Client: A phenylalanine stands just ahead of a run of alanines in RecX, the regulatory protein from Weissella paramesenteroides. I want an antibody Fv that binds this target.

The target sequence: MTLDEKLRFMLLQEYGLSKAIKDNTISDTDLKLIRKSTDNVIIQNEIDNILQNRTHKKVVENVTKYQRVQQLNGFAAARARLQYKNELQALFSSEKYVSDLDKQEIEKTLSR

The starting Fv: VH: QVQLQQSGAELVKPGASVKLSCKASGYTFDDYFHYWVKQRPGQGLEWIGEIWTEYDEINFNEKFKSKATLTVDKSSSTAYMQLSSLTSEDSAVYYCTRTDQGDYWGQGTLVTVSA VL: DIQMTQSPASLSVSVGETVTITCRASENINGMLAWYQQKQGKSPQLLVYAANNLEDGVPSRFSGSGSGTQYSLKINSLQSEDFGSYYCQHAYTDLYTFGGGTKLEIK

Predicted starting complex, target first:
């Protein structure tokens, strides 16, 4: 990494990256890449906290929508049930940042 | 008394955009999915996409993902579809519909793209 | 994506005859198939949902059947008002594909 790239990364760390993280403007994919690319434990922990919070919000949203669509009829509702079932299963089995409490909620929701 | 009243015919130039409306009455608009169908003259039906009204959540036929934008206005019980970068291939009748208990279609809106 | 192959593309038949229109899905759609009638200049109208359930108000001479990948719409004792176009549509996945259509012409 060149000197200019290091300086730009450091400026992003102090202002741009911290602001982008707080403003929720960086994608989960990019945050995971940044986490993998840095040795800075403070940045790693900040990214982990953000991804954990975003993942919890995804679980709540998918649980709510899955429960709501069970009350609806028709072709689109049937498609949406399958969509949110699959997303909840993926969160349960594959998502690193899903808490144990959220895993329990997913299992409960899918068993209904 | 479920009704879906679509906006009137459109004559537009290539490269322009058009926004079609579909006003719903006789039911609780937010409780349903609404979707759009394209039919070119003398051709079959193509599903464009759907919107889950309560959450503004859209599922598209990938063919139309860059062409169409679906929105709703819950306060007026109206679904909208905007078609962008119009070409002669977009000249068609466009239907809105509600797909659950019963079969309710709008009357269709003719869009003609002509230089 | 699930492909829907509808046949025949057109038919010319007499009043009183029995007509069968078929629709094949490229994979199992678990009976999540609908049939529509469209008369010229009109919006499509649902005839059959979930493969074999007749929509309210549709004459009993219409029936749907099939499972898995193979589905049929049958019209017994064809009437002159039955001419028009017929479409199948699956609703099993996130893409609700229509069949190519069947134009039914009365001799």

Consultant: Everything I say about binding comes from predicted structures, with no laboratory measurement behind it. Numbering is sequential along each chain. Antibody residues are marked heavy or light, and unmarked ones are the target's. Each trial is compared with the template, the best design so far.

Client: What does heavy Y55E do in CDR-H2?

Consultant: The starting Fv has no reliable placement, so the tyrosine has no known partners. The substitution is predicted to diminish binding. Trading the ring for an acid leaves the placement unresolved.

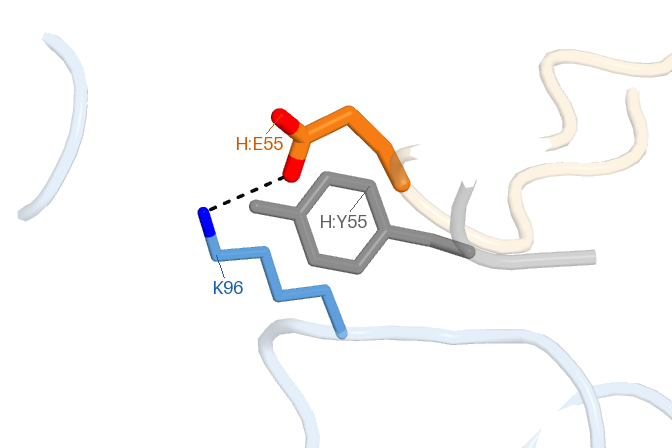
Heavy Y55E near target K96, the old binder overlaid on the new pose, with the old side chain gray, the new orange and target residues blue. Here and below, any dashes link polar atoms that lie close in one sampled model; the text goes by what most predictions agree on, which may be fewer bonds.

Client: And heavy F33D in CDR-H1 with heavy Q101A in CDR-H3?

Consultant: Their original contacts are likewise unknown. The pair is predicted to diminish binding, and no clear interface emerges to explain why.

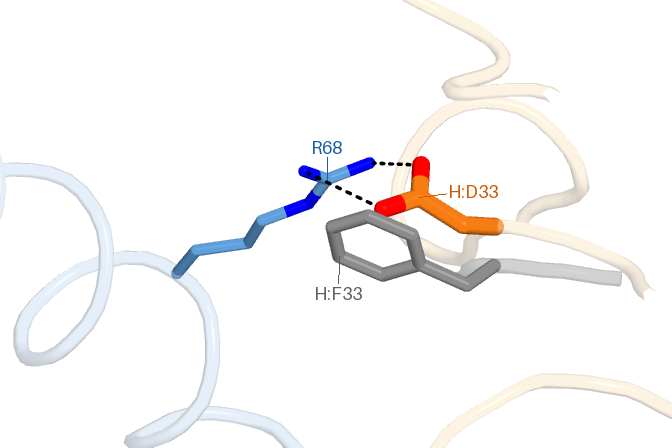
Heavy F33D near target R68, with the old binder overlaid on the new pose.

Client: How about heavy Y55R with light Y96W in CDR-L3?

Consultant: Neither tyrosine has an established partner. Predicted binding diminishes, and with the pose still uncertain, I cannot single out either substitution.

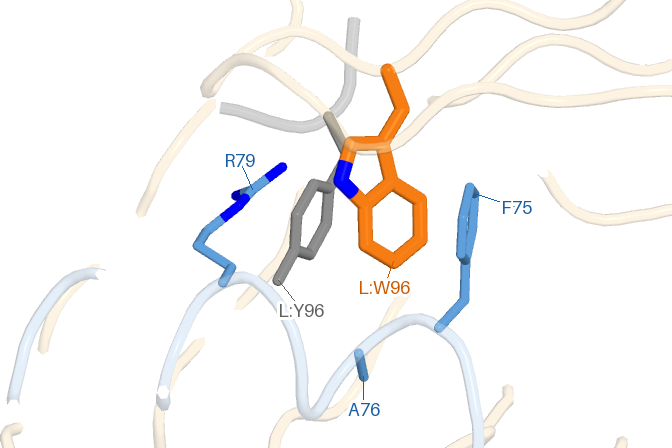
Light Y96W with target F75, A76 and R79.

Client: What if heavy Y55F is paired with light Y49F in the framework?

Consultant: Each removes a hydroxyl from a ring with no known contacts. Together they are predicted to boost binding and become the template. A defined pose appears, with heavy F55 against T64 and K65, while light F49 has no consistent contact. A nonpolar ring may suit threonine's methyl group and lysine's hydrocarbon stem, though this trial cannot separate the substitutions.

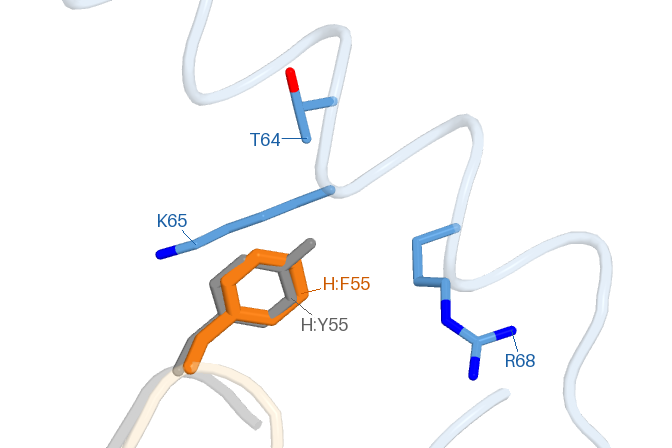
Heavy Y55F with target T64, K65 and R68.

Client: What about heavy F33Y?

Consultant: The phenylalanine rests on A76, A77 and A80. Adding a hydroxyl is predicted to diminish binding sharply. The pose becomes unreliable, perhaps because alanine side chains offer that hydroxyl no hydrogen-bond partner.

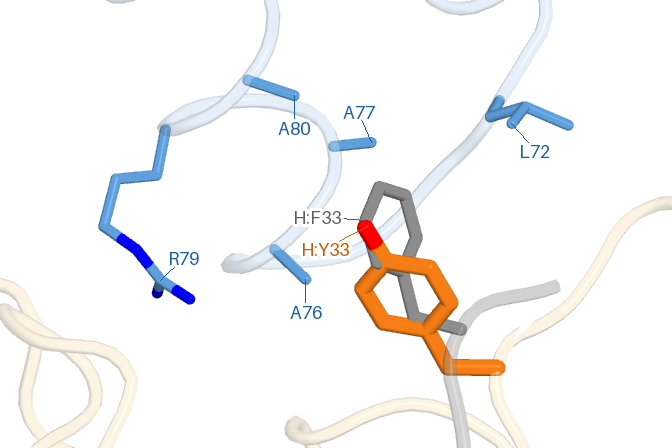
Heavy F33Y with target L72, A76, A77, R79 and A80.

Client: And heavy F33V, against the same alanines?

Consultant: Predicted binding diminishes greatly, and the Fv has no settled position. Valine is nonpolar but probably too short to cover the patch.

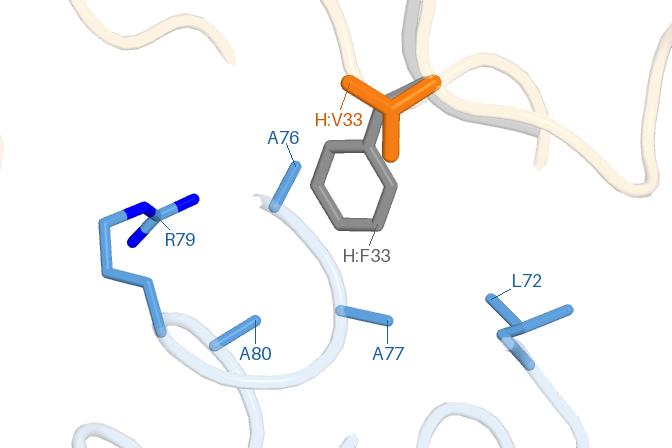
Heavy F33V overlaid on the earlier pose, with target L72, A76, A77, R79 and A80.

Client: Suppose heavy F33Y comes with heavy Q101Y?

Consultant: The ring lies on the alanines, while the glutamine has no regular partner. This combination is predicted to diminish binding greatly. The pose dissolves as it does with heavy F33Y alone, so the added tyrosine offers no apparent rescue.

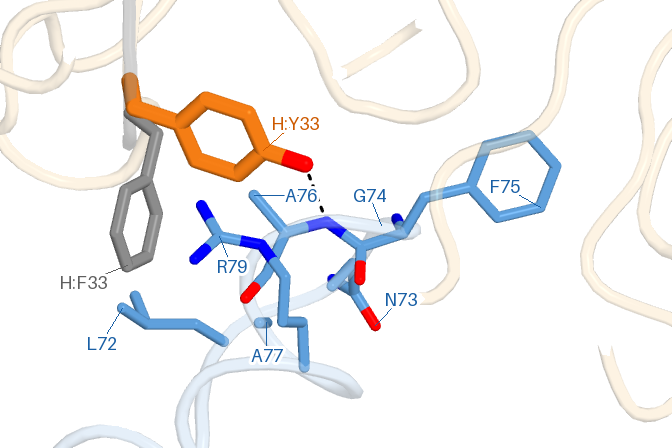
Heavy F33Y with target L72, N73, G74, F75, A76, A77 and R79.

Client: What happens with heavy W52Y in CDR-H2?

Consultant: The tryptophan touches K65, R68, V69, L72 and Y84. Tyrosine is predicted to boost binding, so it enters the template. It keeps L72 and Y84 and hydrogen-bonds to the backbone of V69. Heavy Y32 now meets L72, and heavy Y35 contacts A76 and bonds to its backbone, although heavy E54 stops lying against R68. The smaller ring with its hydroxyl plausibly seats the loops better.

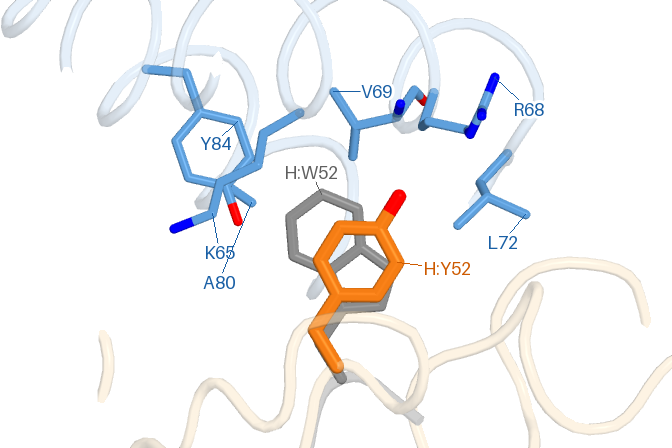
Heavy W52Y with target K65, R68, V69, L72, A80 and Y84.

Client: And heavy Y32F with heavy E57M?

Consultant: Heavy Y32 leans on L72. Heavy E57 forms a salt bridge with K65 and both touches and hydrogen-bonds to Y84. The prediction is that binding diminishes steeply, with no dependable pose. Methionine cannot replace the acid's polar interactions, a likely cause, though the other substitution may contribute.

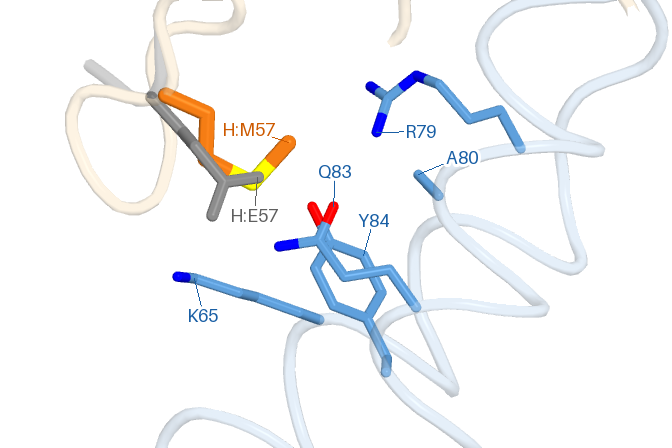
Heavy E57M overlaid on the earlier pose, with target K65, R79, A80, Q83 and Y84.

Client: What does heavy D100E do in CDR-H3?

Consultant: The aspartate's backbone hydrogen-bonds to the backbone of N73. One extra methylene is predicted to diminish binding greatly, and the placement is lost. A backbone contact does not explain that directly; the short side chain may help shape the loop.

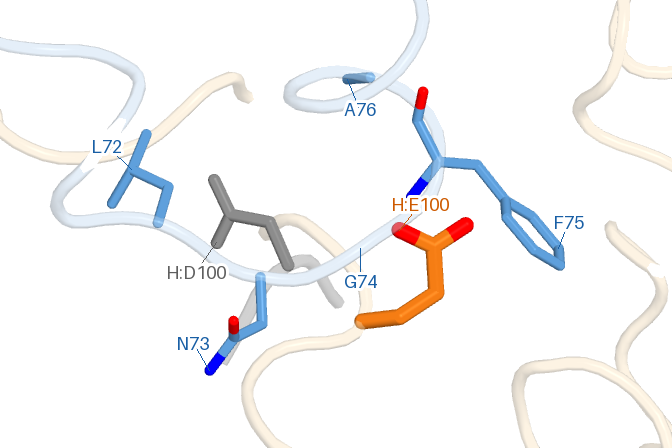
Heavy D100E overlaid on the earlier pose, with target L72, N73, G74, F75 and A76.

Client: How do heavy F55V and light Y96F fare?

Consultant: Heavy F55 covers T64 and K65, while light Y96 lies against R79 and hydrogen-bonds to it. A large drop in binding is predicted, with no trustworthy pose. Valine offers less surface and phenylalanine lacks the bonding hydroxyl, so either could be responsible.

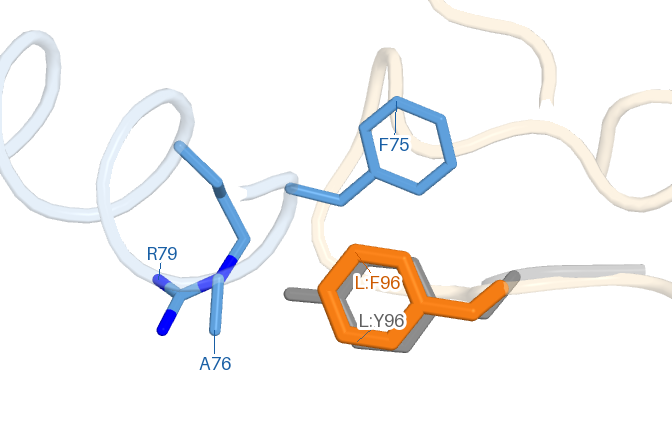
Light Y96F overlaid on the earlier pose, with target F75, A76 and R79.

Client: And heavy D100L with light L33V in CDR-L1?

Consultant: The aspartate has its backbone bond to N73, and the light-chain leucine only grazes F75. These are predicted to diminish binding severely. The pose is lost, which fits a role for aspartate in loop shape, though light L33V confounds the comparison.

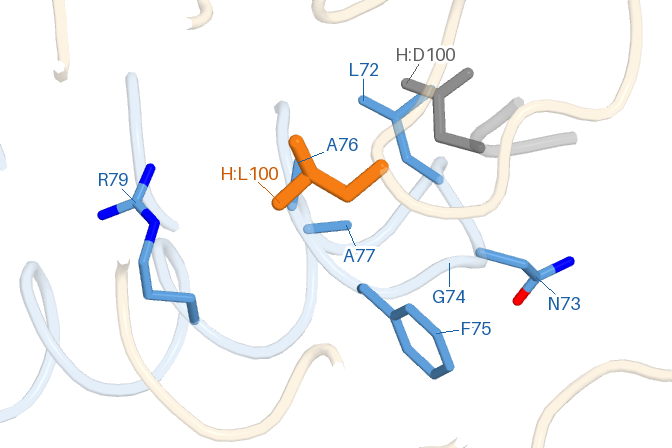
Heavy D100L overlaid on the earlier pose, with target L72, N73, G74, F75, A76, A77 and R79.

Client: What about heavy D31S with light A91G?

Consultant: Heavy D31 in CDR-H1 brushes L72, and light A91 in CDR-L3 sits against F75. The pair is predicted to boost binding and joins the template. The serine still skims L72, and the glycine hardly reaches F75. Light Y96 shifts its packing from R79 to F75, heavy F33 picks up A77, and heavy Q101 loses contact with L72. Removing a methyl may make room around F75, but neither substitution is tested alone.

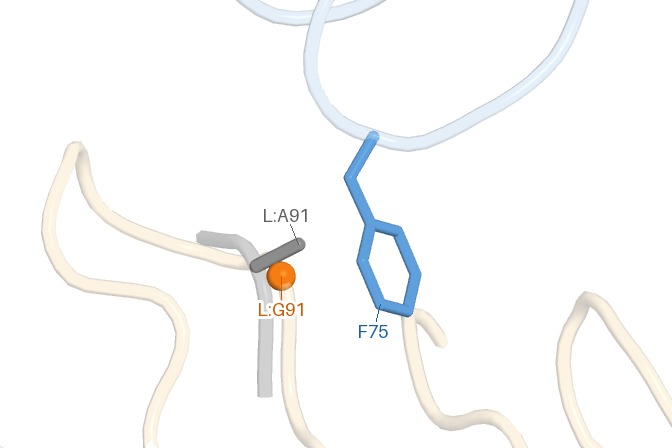
Light A91G with target F75.

Client: And heavy E54T with heavy F55Y?

Consultant: The glutamate forms a salt bridge with R68, and the ring now spans T64, K65 and R68. Binding is predicted to diminish greatly, leaving no secure pose. Losing the charge pair could matter, as could adding the hydroxyl.

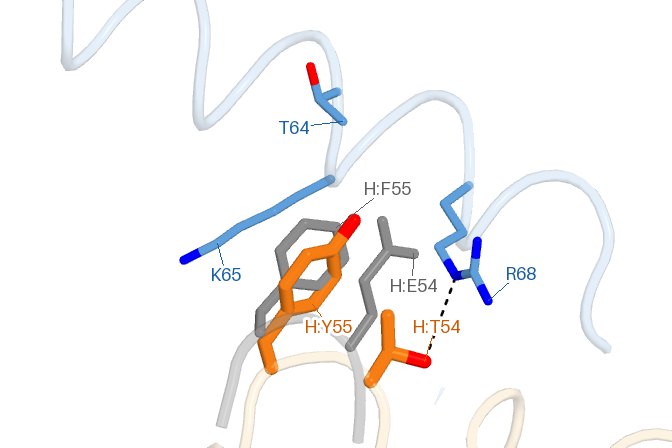
Heavy F55Y and heavy E54T with target T64, K65 and R68.

Client: Then heavy F55Y alone, on those same residues?

Consultant: That too is predicted to diminish binding greatly. The hydroxyl suffices to unsettle the pose, so the previous trial cannot establish the salt bridge's worth. Since glutamate, arginine and valine also appear here in weaker designs, I infer a preference for a large, wholly nonpolar ring.

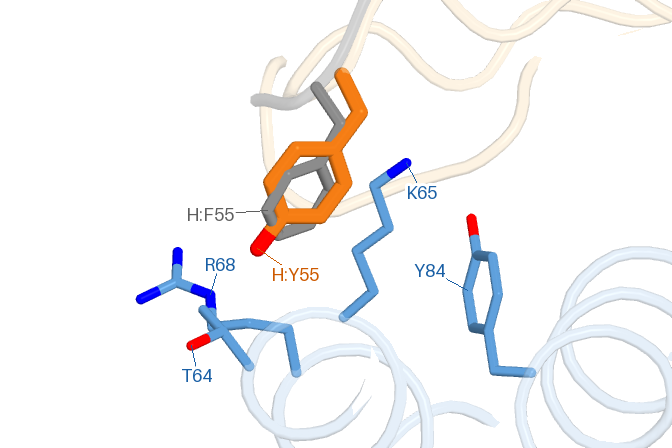
Heavy F55Y with target T64, K65, R68 and Y84.

Client: What of heavy Y35G with heavy G102R?

Consultant: The CDR-H1 tyrosine touches A76, while the CDR-H3 glycine has no consistent contact. Together they are predicted to boost binding, and both enter the template. Neither new residue holds the target steadily. Heavy Q101 gains N73 and light D94 gains R79, while heavy F33 leaves A77 and heavy D100 loses its backbone bond. The loops may resettle, but the contacts give no clear explanation.

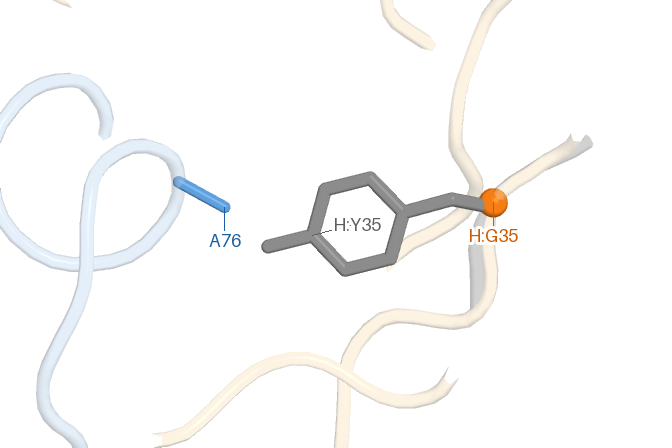
Heavy Y35G with target A76.

Client: How about heavy F33H with heavy Q101R?

Consultant: The phenylalanine now rests on V69, L72 and A76, and the glutamine on N73. Predicted binding diminishes sharply, and the pose becomes uncertain. Histidine may be too polar for that patch, though the arginine could also interfere.

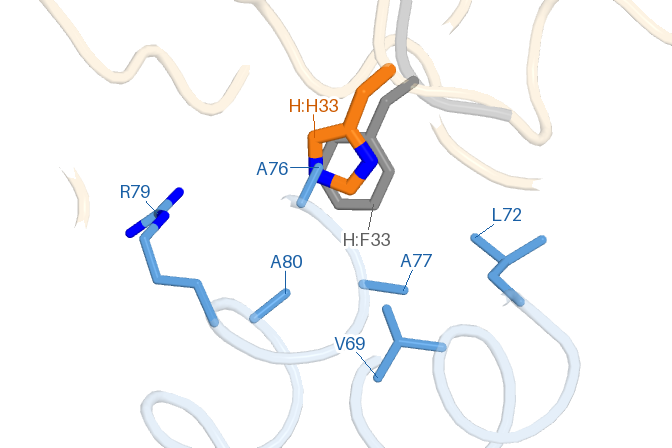
Heavy F33H with target V69, L72, A76, A77, R79 and A80.

Client: And heavy F33M with light Y96D?

Consultant: Heavy F33 has those same partners, while light Y96 touches F75 and hydrogen-bonds to R79. This pair is predicted to diminish binding greatly, with no reliable placement. Methionine lacks a flat face, and aspartate, though attractive to arginine, cannot cover F75 like a ring. Either loss could matter.

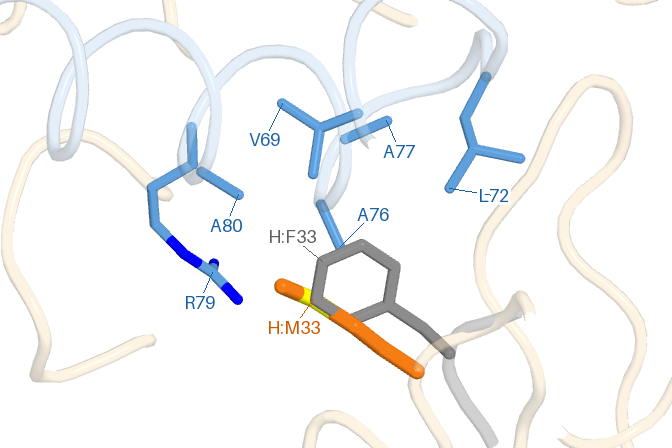
Heavy F33M with target V69, L72, A76, A77, R79 and A80.

Client: Which design is best overall?

Consultant: The one carrying heavy D31S, Y35G, W52Y, Y55F and G102R, plus light Y49F and A91G. Its predicted binding is far better than the start's, though confidence in the interface is only moderate.

Its sequence: VH: QVQLQQSGAELVKPGASVKLSCKASGYTFDSYFHGWVKQRPGQGLEWIGEIYTEFDEINFNEKFKSKATLTVDKSSSTAYMQLSSLTSEDSAVYYCTRTDQRDYWGQGTLVTVSA VL: DIQMTQSPASLSVSVGETVTITCRASENINGMLAWYQQKQGKSPQLLVFAANNLEDGVPSRFSGSGSGTQYSLKINSLQSEDFGSYYCQHGYTDLYTFGGGTKLEIK

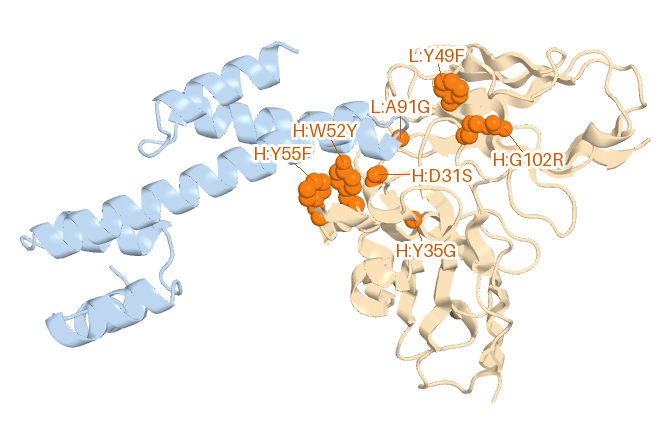
The whole final complex, with the target pale blue, the binder pale orange and side chains that differ from the start as orange spheres.

Client: So what does this target want?

Consultant: The predictions favor aromatic rings on a largely helical surface, with acids facing its basic residues. The best-supported choices are phenylalanine at heavy 33 over V69, L72 and A76, phenylalanine at heavy 55 over T64, K65 and R68, and tyrosine at heavy 52 bonding to the V69 backbone.

Heavy E50, heavy E54 and heavy E57 pair with R79, R68 and K65 respectively, though none is tested alone. Light A34, light Q89 and light Y96 surround F75, with that tyrosine also bonding to R79.

The predictions argue against hydroxyls or smaller side chains at heavy 33 and heavy 55, and against lengthening heavy D100. More tentatively, they favor keeping the acid at heavy 57 and the tyrosine at light 96.